# Fitting a nanobody to ribonuclease P protein subunit p14

How does a binder satisfy exposed backbone groups while also covering the greasy side chains beside them? That is the problem posed by this site on ribonuclease P protein subunit p14 from Thunnus, where a strand lies next to the end of a helix. Hydrogen bonds demand precise geometry, and nonpolar surfaces demand a matching shape.

Target sequence: MKPVDQKEEPAVYQRVVLKNASPYNYMKVCLVLEDESTRLTAVELKQFIITGLKSLYGEVGAALPFDLLKYNEDTFTALLRVYSKGLVKLWSSLTLLGSYQNQACAFRVLQVSPFLLALTGDSRELQLD

Starting nanobody: QVQLQESGGGLVQAGGSLRLSCAAAGRTSDLQATGWFRQAPGKEREFVGTMFWILNIPYYADSVKGRFIISRDNAKNTVYLQMNSLKPEDTAVYYCAASLFTTVLASWYKYWGQGTQVTVSS

Backbone model:
């Protein structure tokens, strides 16, 4: 459950959150696979990312806490949450991931923000306007 | 369509320095990474380091970390590789490359320069 309800003041909320720095960063990413018929569940995606963390930082990296908050299996678009101090480590692990089940792949990082609602990016802003 | 042109290569003694430049022209707005790869004779192409645009931070191969510095000048669409404390094993053709993806993997770099020779003598 998120403690923030921003229906009546989405733009003001975003400005307030910008002034009160979050301990989290949110990363919207897209996995691009050479063969688009390949399917990947949320659990498989999270485990794939953990292998990148382990490859780069060892067992300490495998333990880096992050959450997969949303995932669209049709577009391979994911919303990740990580502590701000872990952002560069998580992001760096994505740069090394290039093969999934012997298929070439790469990540595209679409957005990075301390504000979750900026990354969902739609109806609440429209309600404000 | 991005065109990349390297410059600044040459011959230098071990322990010396060189600065490579990579000028980019064309549609650069979709790039997520611009950086450097190198290839020594008889060896496979090796990642050196890249500048990632969204976080505006560089990432380096372990073999060059602490000796090489990547920077950029957005006004000139130019990425630089400052190579310090050069060793004979740094001898290679250095390629500027750019990618639409957040990756260090050469196969996902679509745009490549022609390469510039760096030779480090003992």
């Amino acid at each position: 459950m998120k403690p923030v309800d921003q229906k009546e003041e989405p733009a003001v909320y975003q400005r307030v959150v910008l002034k009160n720095a979050s301990p989290y960063n949110y990363m919207k990413v897209c996995l691009v696979l050479e063969d688009e018929s390949t399917r990947l569940t949320a659990v498989e995606l999270k485990q794939f990312i953990i292998t990148g963390l382990k490859s780069l930082y060892g067992e300490v990296g495998a333990a880096l806490p992050f959450d997969l908050l949303k995932y669209n299996e049709d577009t391979f678009t994911a919303l990740l949450r990580v502590y701000s101090k872990g952002l560069v480590k998580l992001w760096s692990s994505l740069t090394l991931l290039g093969s999934y089940q012997n298929q070439a792949c790469a990540f595209r990082v679409l957005q990075v923000s301390p504000f979750l609602l900026a990354l969902t990016g739609d109806s609440r802003e429209l309600q404000l306007d | 369509q991005v065109q990349l042109q390297e410059s600044g290569g040459g011959l230098v003694q071990a322990g010396g320095s060189l600065r490579l430049s990579c000028a980019a022209a064309g549609r650069t707005s979709d790039l997520q990474a611009t950086g450097w790869f190198r290839q020594a004779p008889g060896k496979e192409r090796e990642f050196v380091g890249t500048m990632f645009w969204i976080l505006n931070i560089p990432y380096y191969a372990d073999s060059v970390k602490g000796r090489f510095i990547i920077s950029r000048d957005n006004a000139k669409n130019t990425v630089y590789l400052q190579m310090n404390s050069l060793k004979p094993e740094d001898t290679a053709v250095y390629y500027c490359a750019a990618s639409l993806f957040t990756t260090v993997l050469a196969s996902w770099y679509k745009y490549w320069g022609q390469g510039t020779q760096v030779t480090v003598s003992s």

All structures here are computer models, and the effects on binding are predicted from them, not measured. Residues are numbered sequentially along each chain, not by an antibody scheme. Each variant is compared with the parent sequence, the best design up to that point.

## 1. Position 101

Q: The binder's Phe101, in CDR3, rests against target Val32 and Ala106. What happens with tryptophan in place of Phe101?

A: Predicted affinity decreases sharply, and the parent sequence stays. The variant cannot be placed reliably on the target, so its contacts are unknown. The larger indole may not fit the space that suits a phenyl ring.

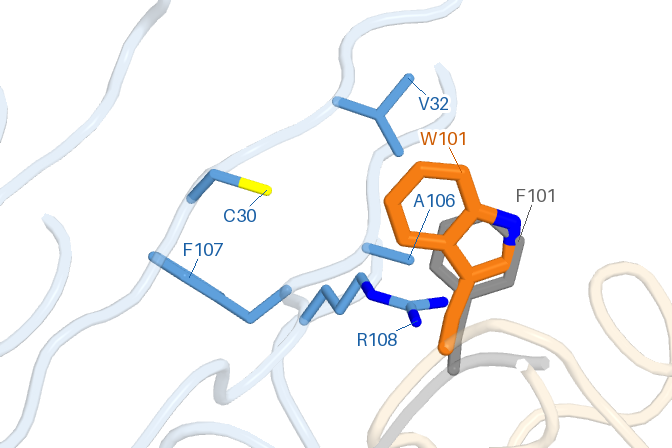
Tryptophan in place of Phe101 near target Val32, Ala106 and Arg108, with the old side chain gray, the new one orange and target residues blue. In every panel, a dashed line is a polar contact in that particular model; some don't hold up in repeat predictions, and the text doesn't count them.

## 2. Positions 100 and 103

Q: The backbone of binder Leu100 hydrogen-bonds to target Arg108, and binder Thr103 bonds to the backbone of target Thr95. What of proline in place of Leu100 with arginine in place of Thr103?

A: This is expected to be a much weaker binder and is dropped. No dependable bound structure emerges. Proline restricts the backbone, and arginine is probably too long to reproduce threonine's bond, so either could be responsible.

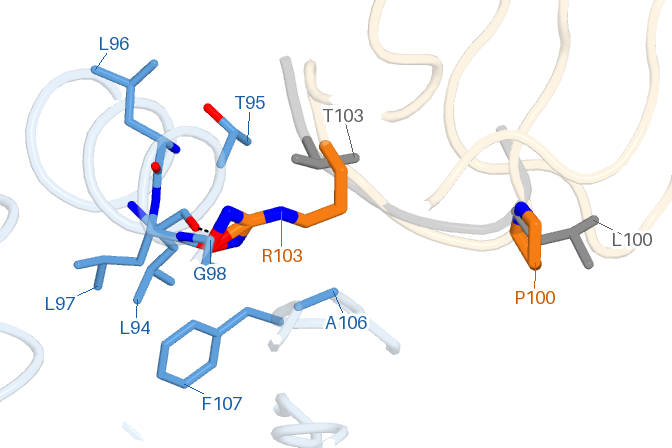
Proline in place of Leu100 and arginine in place of Thr103, with target Leu94 through Gly98, Ala106 and Phe107.

## 3. Positions 59 and 103

Q: Binder Tyr59, in CDR2, only grazes target Leu56, Ser92 and Leu96, while Thr103 bonds to the target's Thr95 backbone. How does isoleucine in place of Tyr59 fare alongside lysine in place of Thr103?

A: Predicted affinity falls steeply, and neither substitution is kept. The binding geometry is uncertain. Both variants with a long cation at 103 fare badly, hinting that a small side chain belongs there, though neither isolates that position.

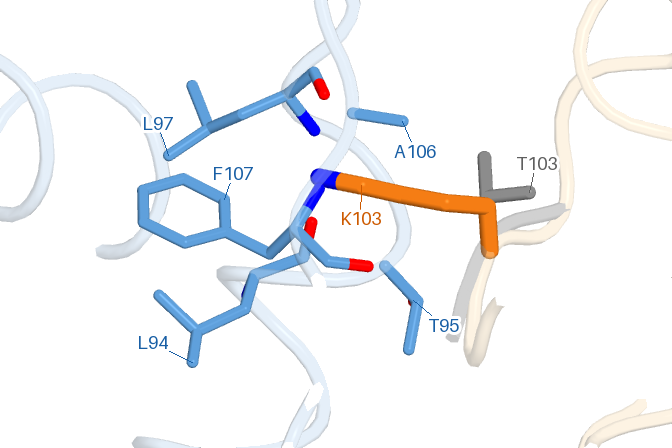
Lysine in place of Thr103, overlaid on the parent's pose near target Leu94, Thr95 and Phe107.

## 4. Position 108

Q: Binder Trp108 lies across target Ala104, Cys105 and Ala106 and hydrogen-bonds to the Cys105 backbone. What does valine in place of Trp108 do?

A: The variant is expected to be a weaker binder, so tryptophan stays. Its contacts cannot be assigned with confidence, but valine covers less surface and has no side-chain hydrogen-bond donor, which plausibly explains the loss.

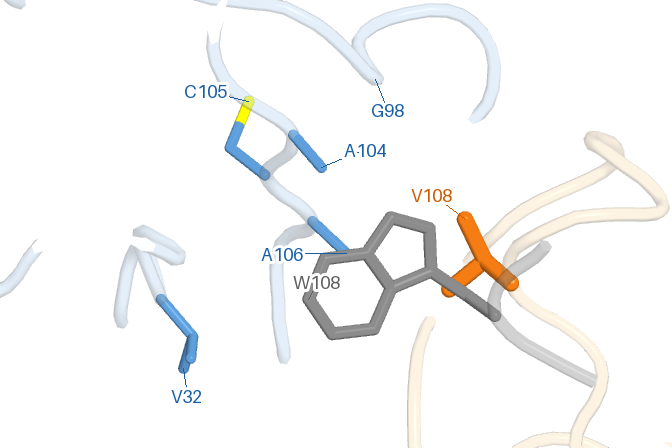
Valine in place of Trp108, beside target Ala104, Cys105 and Ala106.

## 5. Position 104

Q: Binder Val104 touches target Thr95 and Leu96 at the helix end and shares a backbone-to-backbone hydrogen bond with Thr95. What follows from tryptophan in place of Val104?

A: Predicted affinity decreases greatly, and the parent sequence stands. Modelling finds no convincing complex. Such a bulky, rigid ring may keep the loop from approaching the helix.

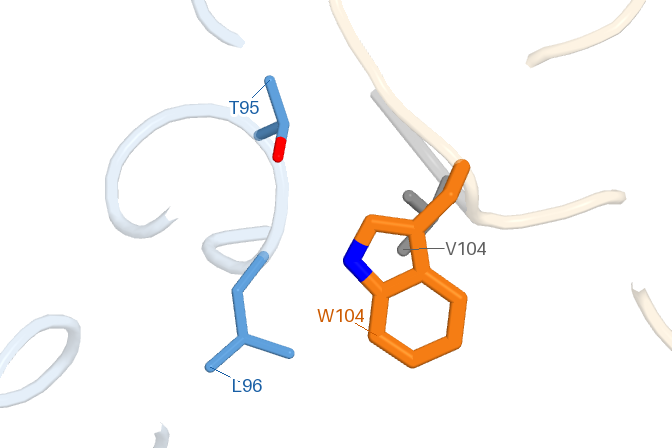
Tryptophan in place of Val104, beside target Thr95 and Leu96.

## 6. Position 104

Q: Against the same target pair, Thr95 and Leu96, what about serine in place of Val104?

A: Predicted affinity is essentially unchanged, and valine is retained. Serine keeps the backbone-to-backbone bond and trades valine's packing for another hydrogen bond to the Thr95 backbone. The gain and loss may roughly cancel.

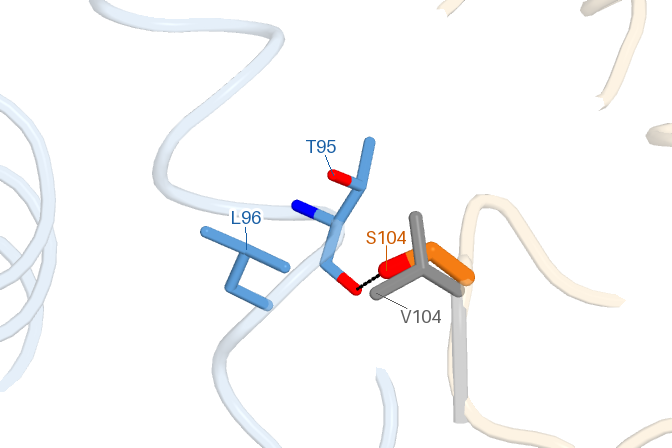
Serine in place of Val104, beside target Thr95 and Leu96.

## 7. Positions 104 and 108

Q: Binder Val104 meets the target's helix end, and Trp108 covers target Ala104 through Ala106. What comes of lysine in place of Val104 with aspartate in place of Trp108?

A: The result is expected to be a far weaker binder and is set aside. It has no trustworthy docked arrangement. Burying charges costs favorable interactions with water, and the indole is gone too, but the two substitutions' effects cannot be separated.

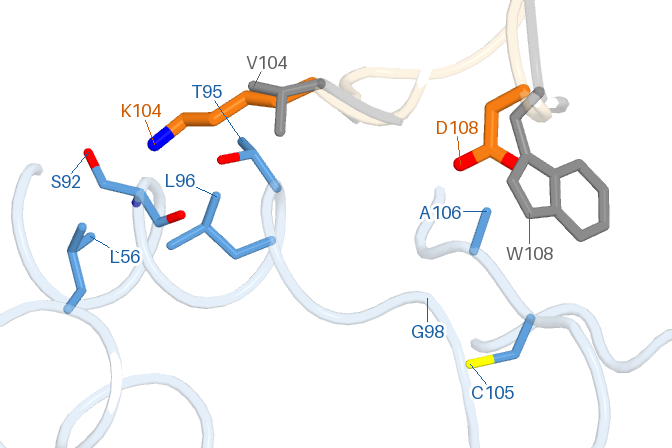
Lysine in place of Val104 and aspartate in place of Trp108, overlaid on the parent's pose near target Thr95, Leu96, Cys105 and Ala106.

## 8. Positions 52 and 108

Q: Binder Phe52 sits against target Trp91 and Thr95, while Trp108 bonds to the target's Cys105 backbone. How does tryptophan in place of Phe52 do with methionine in place of Trp108?

A: A large decrease in predicted affinity leaves the parent sequence as it is. The contacts are unresolved. Tryptophan might crowd the helix, while methionine, though nonpolar, lacks the indole's flat face and NH group.

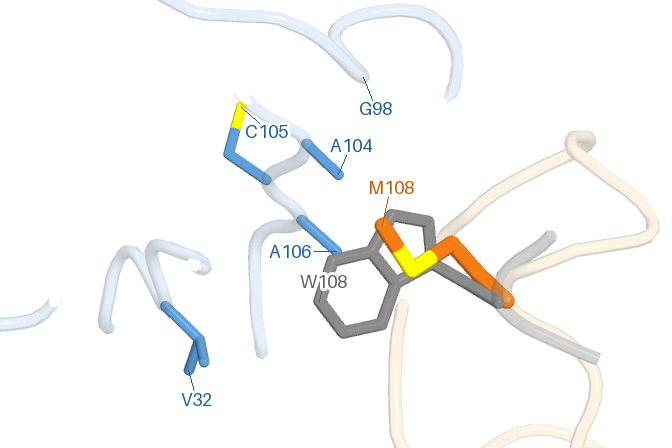
Methionine in place of Trp108, near target Val32, Ala104, Cys105 and Ala106.

## 9. Position 104

Q: The side chain of binder Val104 offers target Thr95 and Leu96 only nonpolar contact. What happens with glutamine in place of Val104?

A: Predicted affinity increases, and this becomes the parent sequence. Gln104 preserves the backbone bond, still touches Leu96 and adds a hydrogen bond to Thr95. It seems to combine serine's polarity with some of valine's packing, while being slimmer and more flexible than tryptophan.

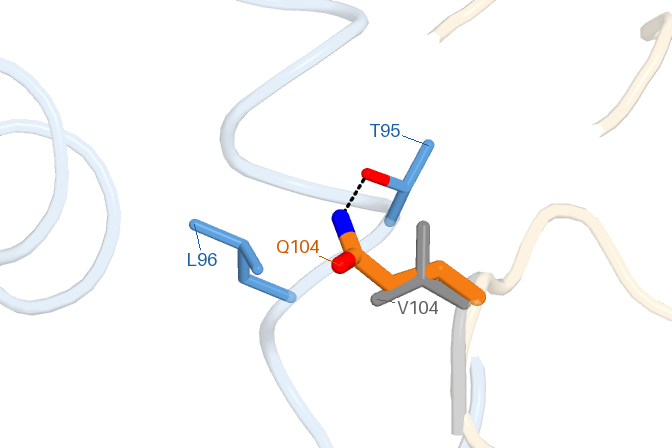
Glutamine in place of Val104, beside target Thr95 and Leu96.

## 10. Positions 32 and 54

Q: Binder Gln32, in CDR1, leans on target Arg108 and bonds to the Val109 backbone, while binder Ile54 contacts target Val109 and Leu110. What of tryptophan in place of Gln32 with leucine in place of Ile54?

A: This variant is expected to bind much more weakly and is discarded. Its position on the target is unclear. Added bulk at 32 or altered branching at 54 could spoil the fit along the strand.

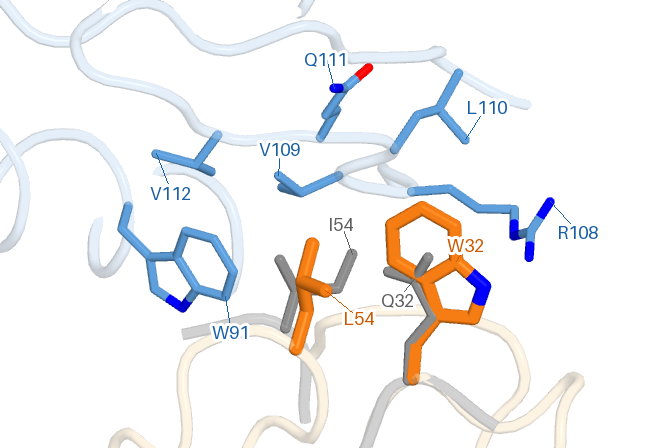
Tryptophan in place of Gln32 and leucine in place of Ile54, overlaid on the parent's pose near target Trp91 and Arg108 through Val112.

## 11. Positions 55 and 105

Q: Binder Leu55 contacts target Trp91 and Val112, and binder Leu105 contacts target Gly98. What is the effect of alanine in place of Leu55 with tyrosine in place of Leu105?

A: Predicted affinity stays about level, and the pair is not adopted. Ala55 reaches only Trp91, whereas Tyr105 touches target Leu96 and Gly98 and bonds to the Leu96 backbone. Binder Trp108 gains contact with target Val32, but binder Thr102 and Thr103 lose their bonds to the target backbone at Val109 and Thr95, respectively. These changes appear to offset one another.

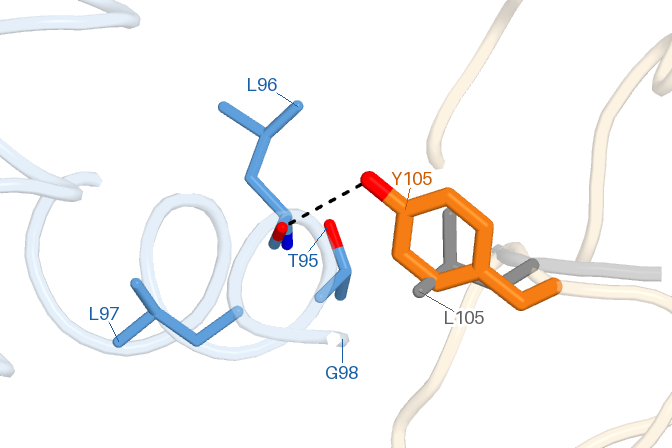
Tyrosine in place of Leu105, beside target Thr95 through Gly98.

## 12. Position 108

Q: Binder Trp108 still covers target Ala104 through Ala106 and bonds to Cys105. How does lysine in place of Trp108 compare?

A: Predicted affinity drops a long way, so tryptophan remains. No reliable interface is modelled. Lysine can donate hydrogen bonds, but like valine, aspartate and methionine it lacks the broad ring that this patch apparently prefers.

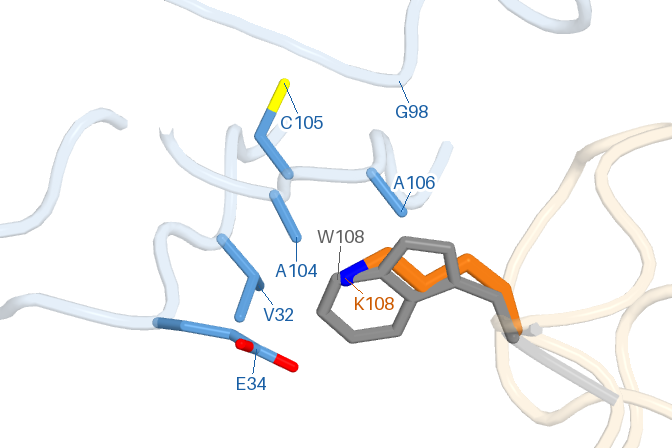
Lysine in place of Trp108, overlaid on the parent's pose near target Val32, Glu34 and Ala104 through Ala106.

## 13. Positions 32 and 59

Q: Binder Gln32 touches target Arg108 and bonds to the Val109 backbone, and binder Tyr59 now rests on target Ser92. What results from leucine in place of Gln32 with histidine in place of Tyr59?

A: The variant is expected to be a much stronger binder and becomes the parent sequence. Leu32 gives up the hydrogen bond but stays against Arg108, while His59 both touches Ser92 and hydrogen-bonds to it. Binder Phe101 loses a contact with target Phe107. Leucine may suit arginine's hydrocarbon stem, and the compact imidazole may suit serine's hydroxyl, but neither can be credited alone.

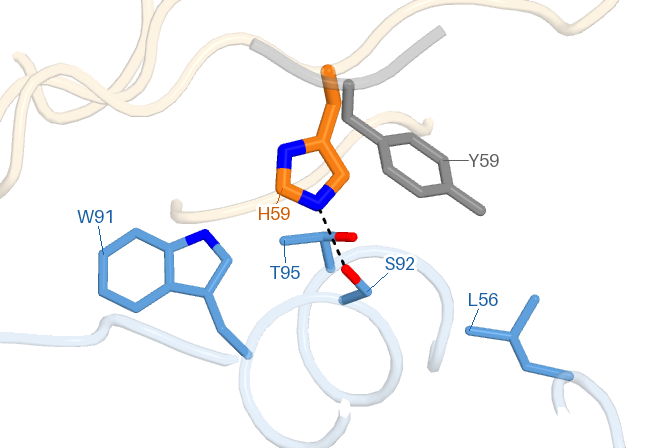
Histidine in place of Tyr59, near target Leu56, Trp91, Ser92 and Thr95.

## 14. Position 101

Q: Binder Phe101 now nestles among target Val32, Ala106 and Arg108. What does leucine in place of Phe101 bring?

A: Predicted affinity decreases markedly, and phenylalanine is kept. Leucine touches the same three residues, so its own contacts do not explain the result. Binder Leu105 and Trp108 gain contacts with target Gly98 and Val32, but hydrogen bonds vanish between binder Leu100 and target Arg108 and between binder Thr103 and target Thr95. The phenyl ring may hold the whole loop in register.

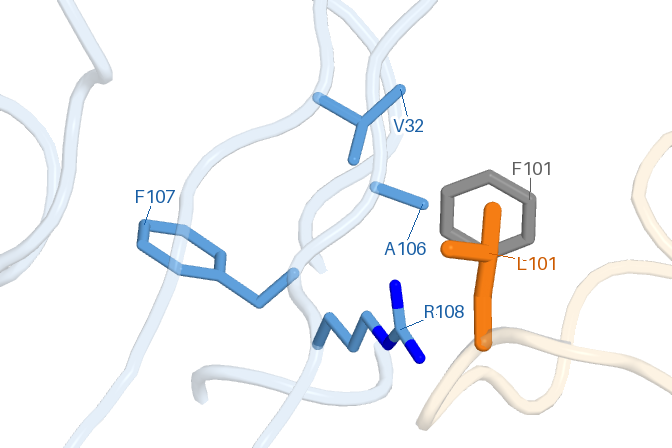
Leucine in place of Phe101, among target Val32, Ala106, Phe107 and Arg108.

## 15. Position 30

Q: Binder Asp30, in CDR1, merely brushes target Arg108. What happens with proline in place of Asp30?

A: Expected binding is about the same, and aspartate stays. Proline makes equally marginal contact, suggesting that this position contributes little to the interface.

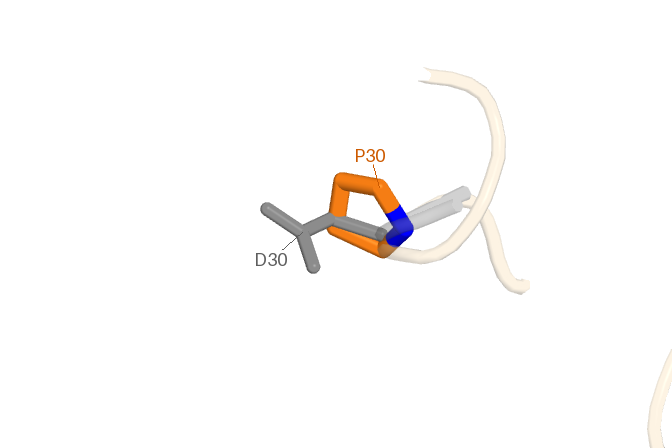
Proline in place of Asp30, with no target residue near enough to be drawn.

## 16. Position 101

Q: With binder Phe101 against target Val32, Ala106 and the positively charged Arg108, what about aspartate in place of Phe101?

A: This is expected to be a far weaker binder and is not kept. The model settles on no credible placement. Any attraction to arginine probably cannot repay the lost packing and the cost of a charge beside nonpolar residues. With tryptophan and leucine also disfavored, shape seems to matter as well as hydrophobicity.

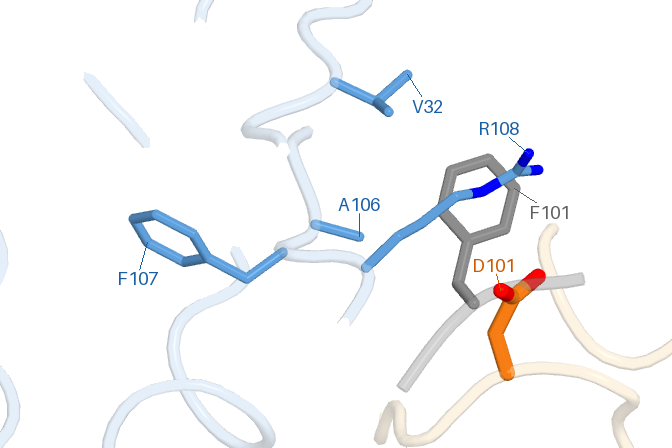
Aspartate in place of Phe101, among target Val32, Ala106, Phe107 and Arg108.

## What this target asks of a binder

The best design overall: QVQLQESGGGLVQAGGSLRLSCAAAGRTSDLLATGWFRQAPGKEREFVGTMFWILNIPHYADSVKGRFIISRDNAKNTVYLQMNSLKPEDTAVYYCAASLFTTQLASWYKYWGQGTQVTVSS

It carries leucine in place of Gln32, histidine in place of Tyr59 and glutamine in place of Val104. It is expected to be a much stronger binder than the starting nanobody, and its interface is modelled with confidence.

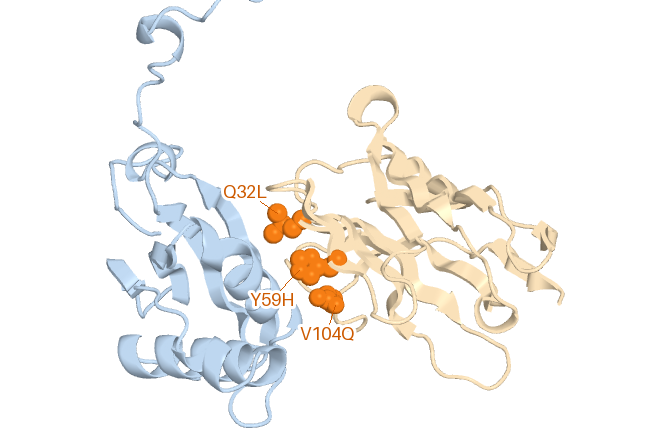
The final complex, with the target pale blue, the binder pale orange and the substituted side chains Leu32, His59 and Gln104 as orange spheres.

The predictions favor a CDR3 that bridges strand and helix. On the strand side, they prefer phenylalanine at binder position 101, against target Val32, Ala106 and Arg108, and tryptophan at 108, bonded to the target's Cys105 backbone. Binder Leu100, Thr102 and Thr103 supply hydrogen bonds, although none was varied alone. At 104, the preference is for a flexible, neutral polar side chain that bonds to target Thr95 while touching Leu96.

Around this core, the binder's nonpolar Phe52, Ile54 and Leu55 cover target Trp91, and Leu32 and His59 are favored as a pair, facing target Arg108 and Ser92. The predictions argue against replacing either aromatic residue at binder positions 101 and 108, against a bulky ring at 104 and, more tentatively, against long cations at 103.